Editing a minibinder against an actinomycete integration host factor-like protein

The starting design is an 86-residue, three-helix minibinder that lies against the N-terminal tail and adjoining helix of its target, an integration host factor-like helix-two turn-helix domain-containing protein from Actinomycetes. All structures here are predicted, and the binding outcomes are computed from them rather than measured.

Target: MALPKLTPEQRQAALAKAAETRTARAKLLAEVKAGSVSLEQLLGRDDEIAKRIKVSQALRALPGIGNVKAAQLMAEADVDEARRLGGLGVQQRRKLIEAVAG

Starting design: SIREEILELIIVGIYLHFQFRDFAKKLGDKEHANKIDKLLFVLEDLYEYTLNGFTPKKAKKILKIAEKTIREGYKIKEEVIEKALQ

Here is the predicted structure of the unmutated complex.
Amino acid sequence: MALPKLTPEQRQAALAKAAETRTARAKLLAEVKAGSVSLEQLLGRDDEIAKRIKVSQALRALPGIGNVKAAQLMAEADVDEARRLGGLGVQQRRKLIEAVAG
Amino acid sequence: SIREEILELIIVGIYLHFQFRDFAKKLGDKEHANKIDKLLFVLEDLYEYTLNGFTPKKAKKILKIAEKTIREGYKIKEEVIEKALQ
């Protein structure tokens, strides 16, 4: 297949548009840290921005949850270290939501 | 270098997929636009991996993934056209 040659402007625009996805993910995590998005709200999202966030990263965004507590919560919910939000089962979601609600 | 050539291919892939997604959106084809979004996440991850974690041993695999993803984008564009003509 023949591929186009991009002008420098087209090249930069493509990279800038791709960076918007990463920026949206970072903004969502900042909203979780600020408390304006709960873990339950985050887990209820079906979009690829939310679904591809790592469970460990989402938990550590919550106030008062550091590396040790996040690992503990994941072990208790039987969630492996590489798991992303979209890959959580129903019981795993419930366990995590209940654990952070206290 | 081979790393720079692969990065350029991935950038071209990203550009194309934004064009394909825009095309699908203008036709109201949300299903195919969503499929293209998934391919965009693959290309974005591949770009970061190539930028930061590249070794020459990985070049063939990265190139194969980039080429496959671009081919899938063109296939989705053709499916959007076919659907719109029905």

On binder helix 1, Glu8 forms a salt bridge with target Arg11, while Ile11, Val12, Ile14, Tyr15 and Leu16 cover the target from Leu3 to Ala18. Helix 2 sets Phe41 and Asp45 against target Arg52 and pairs its Glu48 with target Arg22. Helix 3 rests on target Met1. Each step edits the best design so far, the incumbent.

Step 1 changes phenylalanine 18 to leucine and histidine 32 to asparagine. Introduced into the binder, these give an improved predicted affinity and are kept. Leu18 on helix 1 meets target Lys17 as the ring did, and binder Ile14 and Glu44 now touch that lysine too. Position 32 on helix 2 stays off the interface. A smaller residue 18 may let its neighbours settle closer, but neither edit is tested alone.

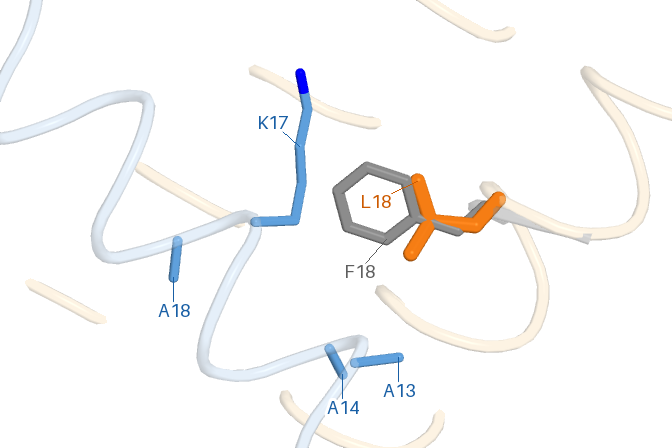
Phenylalanine 18 to leucine, with the old side chain gray, the new one orange, and target Ala13, Ala14, Lys17 and Ala18 blue. In every panel, a dashed line is a polar contact in that particular model; some don't hold up in repeat predictions, and the text doesn't count them.

Step 2 changes glutamate 8 to arginine and arginine 71 to lysine. As a result, computed affinity decreases, and the incumbent stays. Lys71 on helix 3 still touches target Met1, but position 8 loses its bridge to target Arg11, and binder Asp45 loses its bridge to target Arg52. Putting a positive charge beside an arginine is the likelier problem.

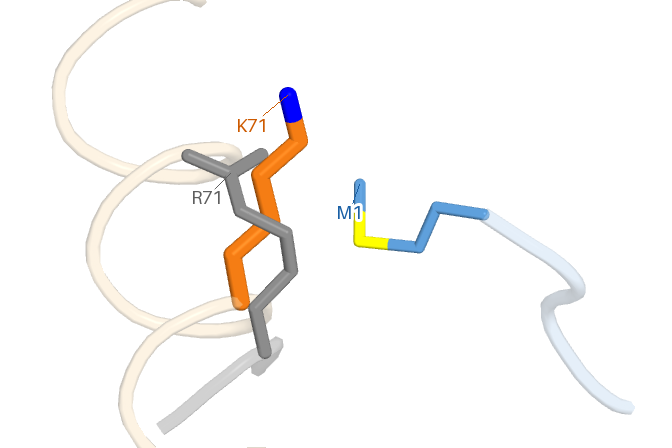
Arginine 71 to lysine beside target Met1.

Step 3 changes valine 12 to leucine, glycine 13 to alanine, tyrosine 47 to glutamate and glutamate 48 to glutamine. With these, the modelled binder may well bind more avidly, and all four carry forward. The pose shifts: Leu12 lies against target Leu6 and Arg11, whereas valine covered Leu3, Pro4 and Leu6. Position 47 leaves target Leu15 and Ala18 and takes over the bridge to target Arg22 from position 48. Binder Ala13 makes no lasting contact, though alanine generally steadies a helix. The credit belongs to the set.

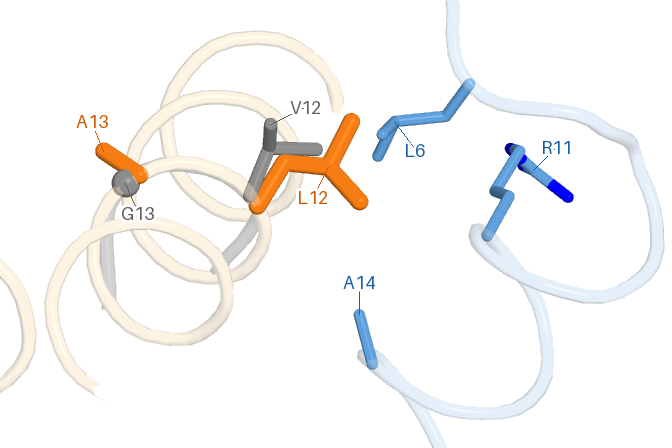
Valine 12 to leucine and glycine 13 to alanine near target Leu6, Arg11 and Ala14, with the old binder laid onto the new pose.

Step 4 changes histidine 17 to phenylalanine and leucine 51 to valine. We'd expect binding on par with the incumbent's, so neither is kept. Position 17 on helix 1 has no stable partner either way, and position 51 on helix 2 only grazes target Arg22 before and after.

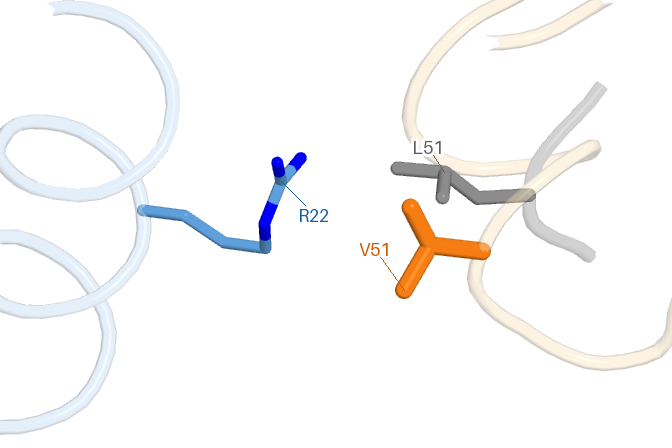
Leucine 51 to valine beside target Arg22.

Step 5 changes phenylalanine 41 to glutamate and glutamate 47 to tyrosine. In simulations of the complex, this variant binds far less favorably and is dropped. It has no reliable placement, so only the old contacts can guide us. Phe41 lies against target Arg52 and Arg84, and Glu47 pairs with target Arg22, so helix 2 plausibly loses both a packing surface and a charge pair.

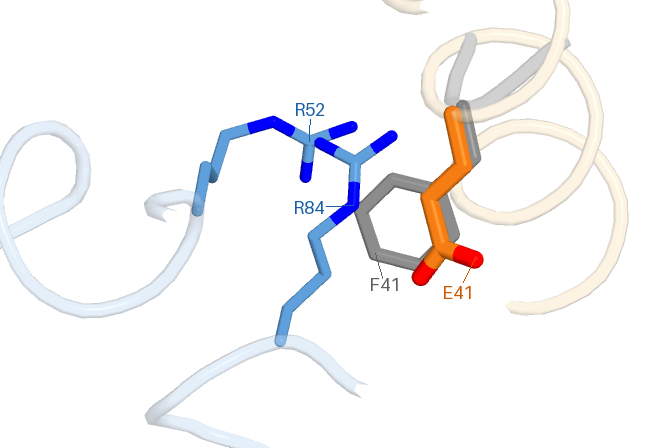
Phenylalanine 41 to glutamate near target Arg52 and Arg84, with the variant laid onto the earlier pose.

Step 6 changes glutamate 8 to proline, isoleucine 11 to methionine, phenylalanine 41 to tyrosine and isoleucine 70 to valine. Judged against the incumbent, the predicted hold is much looser, and the set is discarded. No trustworthy pose emerges. All four original residues touch the target, at Arg11, Leu15, Arg84 and Leu3 respectively, among others. Proline removes a charge and may distort helix 1, but the blame can't be assigned.

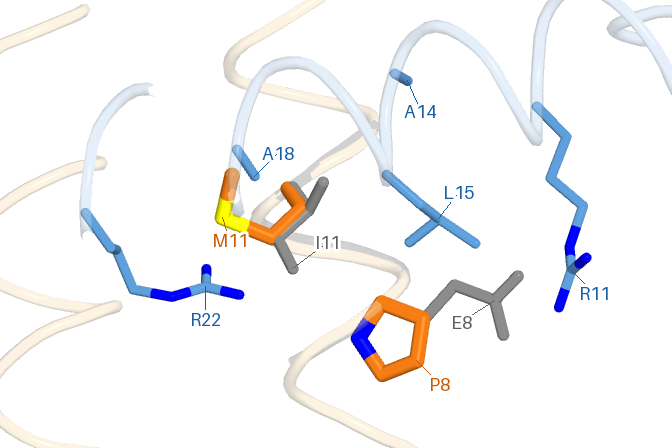
Isoleucine 11 to methionine and glutamate 8 to proline, laid onto the earlier pose near target Arg11, Ala14, Leu15 and Ala18.

Step 7 changes isoleucine 11 to phenylalanine and tyrosine 15 to arginine. Introduced together, they severely compromise predicted affinity and are not kept. Again the binder can't be placed with confidence. In the incumbent, these positions cover target Ala13, Ala14, Leu15 and Ala18, a nonpolar face that may have little room for a ring at 11 and little to offer a charge at 15.

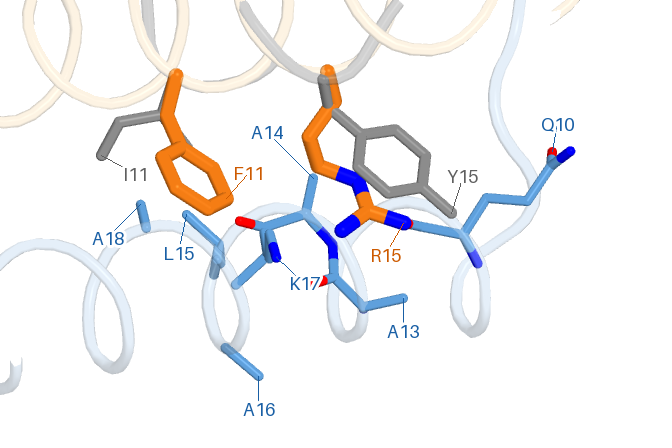
Isoleucine 11 to phenylalanine and tyrosine 15 to arginine, laid onto the earlier pose near target Gln10 and Ala13 through Ala18.

Step 8 changes phenylalanine 20 to isoleucine and phenylalanine 41 to serine. As a result, computed affinity falls sharply, and the incumbent stands. Ser41 hydrogen-bonds to target Arg84 but gives up the ring's packing against that residue and Arg52. Binder Leu12 also leaves target Leu6. Polar bonds seem a poor substitute for the ring, although position 20, off the interface on helix 1, could matter through the fold.

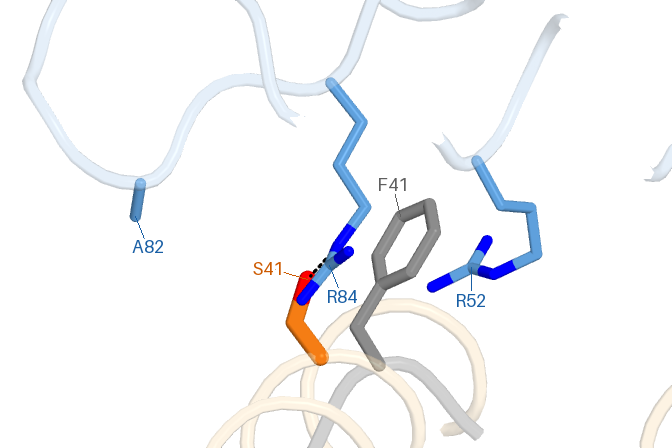
Phenylalanine 41 to serine near target Arg52, Ala82 and Arg84.

Step 9 changes glutamate 8 to lysine and tyrosine 15 to tryptophan. With these, the binder is predicted to bind less avidly, and both are dropped. Trp15 keeps the tyrosine's contacts and also reaches target Leu6 and Gln10, but Lys8 forfeits the bridge to target Arg11. As in step 2, charge reversal is the natural suspect, and tryptophan's own effect remains unknown.

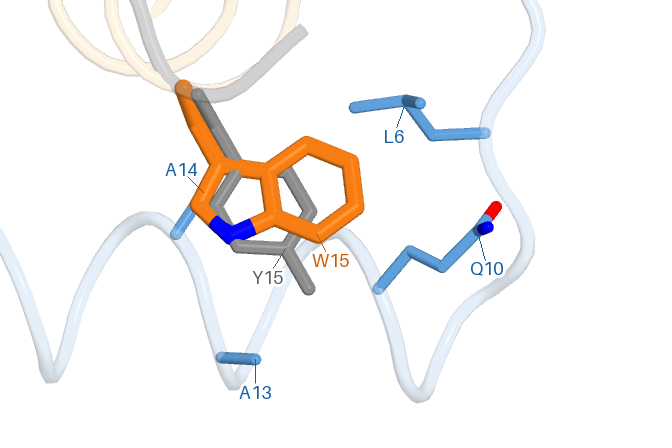
Tyrosine 15 to tryptophan near target Leu6, Gln10, Ala13 and Ala14.

Step 10 changes histidine 17 to phenylalanine and tyrosine 74 to methionine. We'd expect stronger binding, and this becomes the incumbent. Met74 on helix 3 keeps target Pro4 while releasing Met1, and binder Ala13 now meets target Leu3. Phe17 has no steady contact and brings no evident gain in step 4, which suggests, without isolating it, that flexible methionine suits the tail.

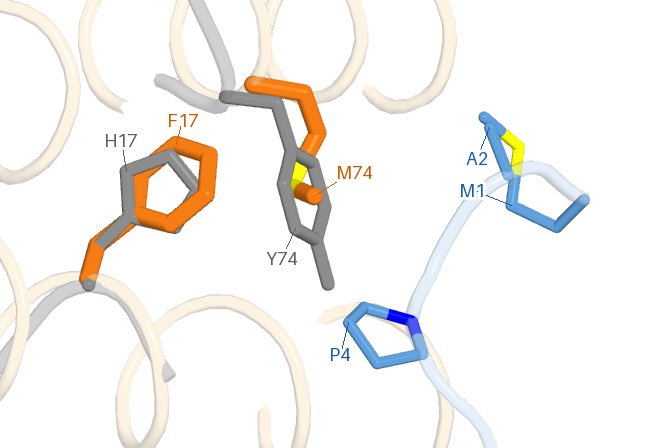
Tyrosine 74 to methionine and histidine 17 to phenylalanine, with target Met1, Ala2 and Pro4.

Step 11 changes phenylalanine 54 to tyrosine and glutamate 67 to asparagine. In simulations, the variant binds about as favorably as the incumbent, which stays. Position 54 is in a loop off the interface, and position 67 on helix 3 trades contact with target Met1 for a brush with Ala2, apparently at little cost.

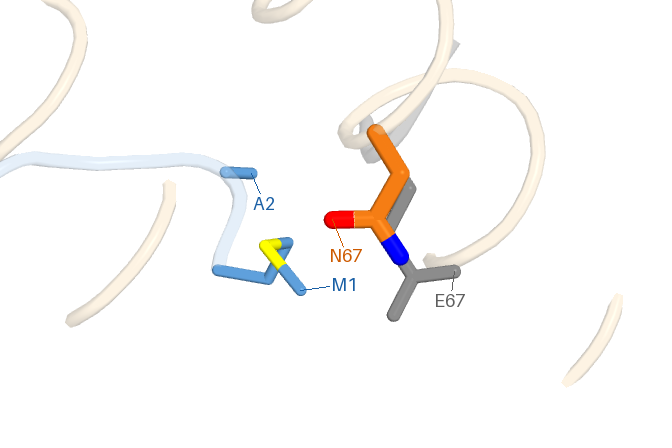
Glutamate 67 to asparagine near target Met1 and Ala2.

Step 12 changes aspartate 37 to glutamate and glutamine 48 to glutamate. Against the incumbent, the computed hold is looser, so neither is kept. Position 37 on helix 2 bridges to target Arg52 with either acid, and position 48 loses only a faint touch on target Arg25. The contacts don't really explain this result.

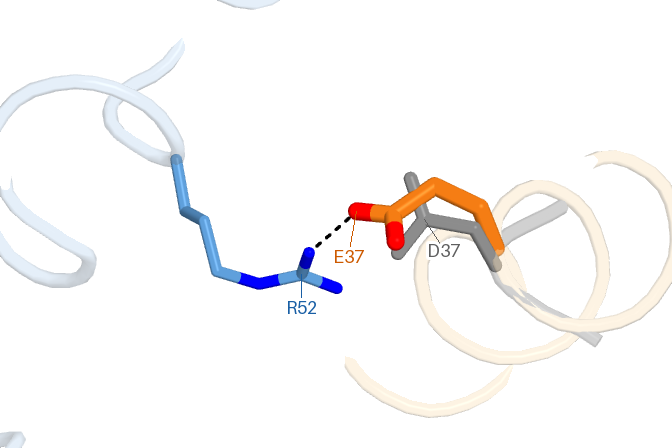
Aspartate 37 to glutamate beside target Arg52.

Step 13 changes leucine 12 to isoleucine, alanine 13 to glycine, phenylalanine 41 to tyrosine and methionine 74 to phenylalanine. Introduced into the binder, they leave predicted affinity badly compromised and are discarded. Tyr41 and Phe74 retain their predecessors' contacts, but Ile12 loses target Arg11, and binder Gly13 and Leu16 both lose target Leu3. That points to poorer helix 1 packing, though a cost from the other edits can't be excluded.

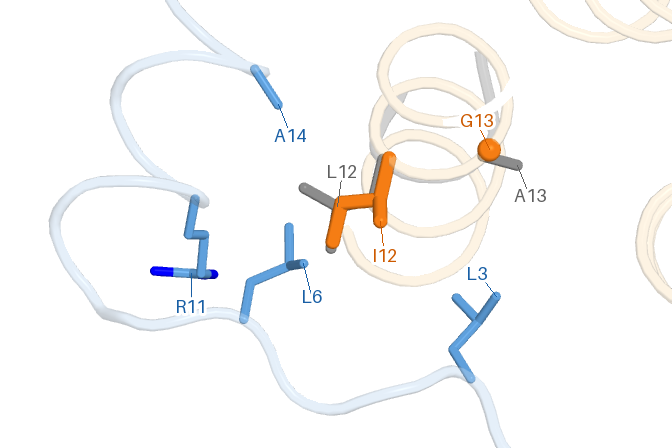
Leucine 12 to isoleucine and alanine 13 to glycine near target Leu3, Leu6, Arg11 and Ala14.

Step 14 changes aspartate 37 to lysine and leucine 40 to lysine. As a result, modelled affinity drops steeply, and the incumbent remains. Asp37's bridge to target Arg52 disappears, as does Leu40's light touch there, and neither lysine finds a partner. Binder Arg21 also loses its bridge to target Glu48. This basic patch probably repels the added positive charge on helix 2.

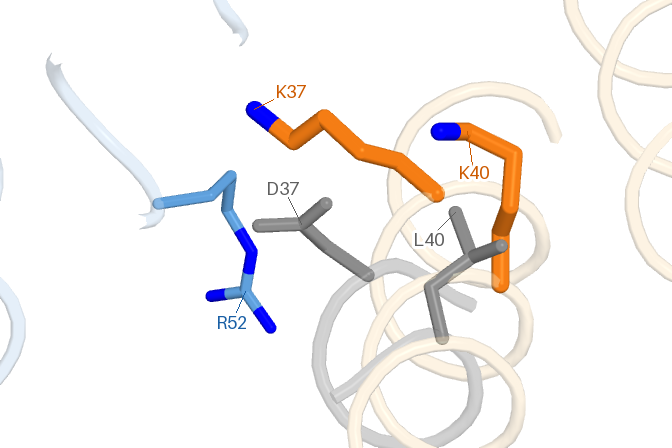
Aspartate 37 to lysine and leucine 40 to lysine near target Arg52.

Step 15 changes leucine 18 to threonine and threonine 55 to glutamate. With these, the binder may well bind more avidly, by prediction, and both are kept. By now position 18 has no steady target contact with either side chain, nor does loop position 55, so the contacts offer no explanation. Extra negative charge might help at a distance.

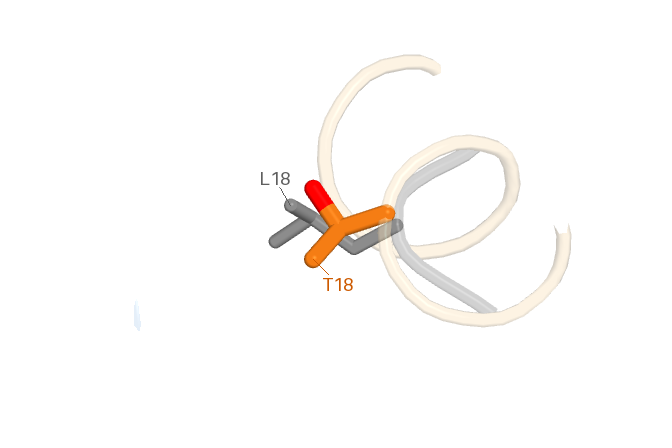
Leucine 18 to threonine, with no target residue close enough to draw.

Step 16 changes glutamate 8 to asparagine and tyrosine 15 to glutamine. We'd expect much weaker binding than the incumbent's, and the pair is dropped. Asn8 touches target Leu15 instead of bridging to Arg11, and Gln15 keeps target Ala14 but loses Ala13. Binder Leu12 and Leu16 both leave target Leu6, suggesting that helix 1 loosens more broadly.

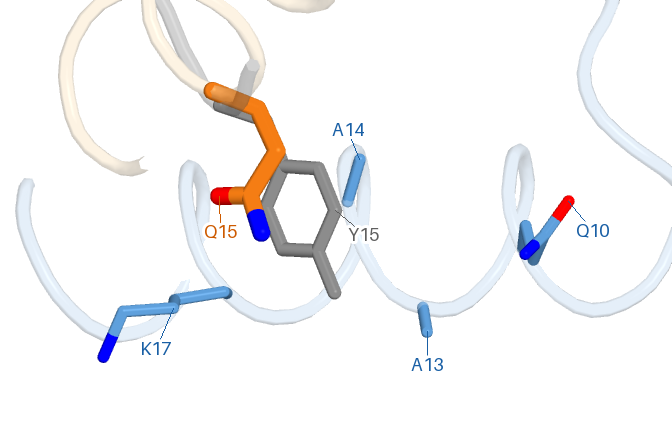
Tyrosine 15 to glutamine near target Gln10, Ala13, Ala14 and Lys17.

The best design overall combines steps 1, 3, 10 and 15. It has a confidently modelled interface and is predicted to bind far better than the start.

Final design: SIREEILELIILAIYLFTQFRDFAKKLGDKENANKIDKLLFVLEDLEQYTLNGFEPKKAKKILKIAEKTIREGMKIKEEVIEKALQ

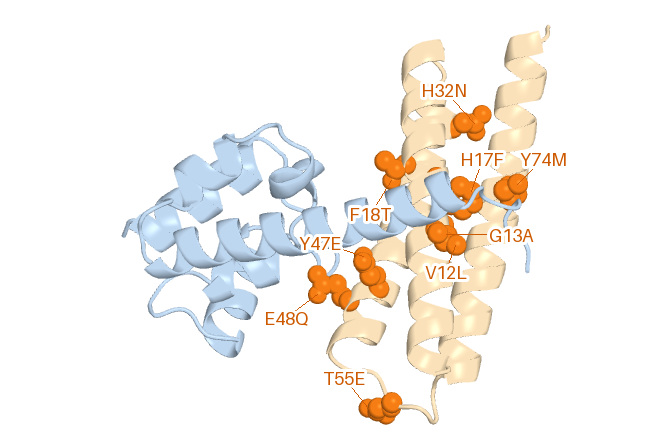
The final complex, with the target pale blue, the binder pale orange and side chains that differ from the start as orange spheres.

Along the target's tail and adjoining helix, the predictions favor close nonpolar packing. Binder Ile11 and Tyr15 cover the alanine-rich helix face, while Leu9, Leu12, Ala13, Leu16, Ile70 and Met74 hold the tail. They also favor glutamate at position 8, opposite target Arg11: every variant replacing it fares worse, though always with other edits present.

On helix 2, the predictions favor phenylalanine at 41, against target Arg52 and Arg84, surrounded by acids. Binder Asp37, Glu44, Asp45 and Glu47 between them pair with target Arg52, Arg84, Lys54 and Arg22. As far as combined edits can show, the things to avoid are positive charge facing these basic residues, replacing Phe41, proline or glycine in the binding stretch of helix 1, and trading the ring at 15 for a flexible polar side chain.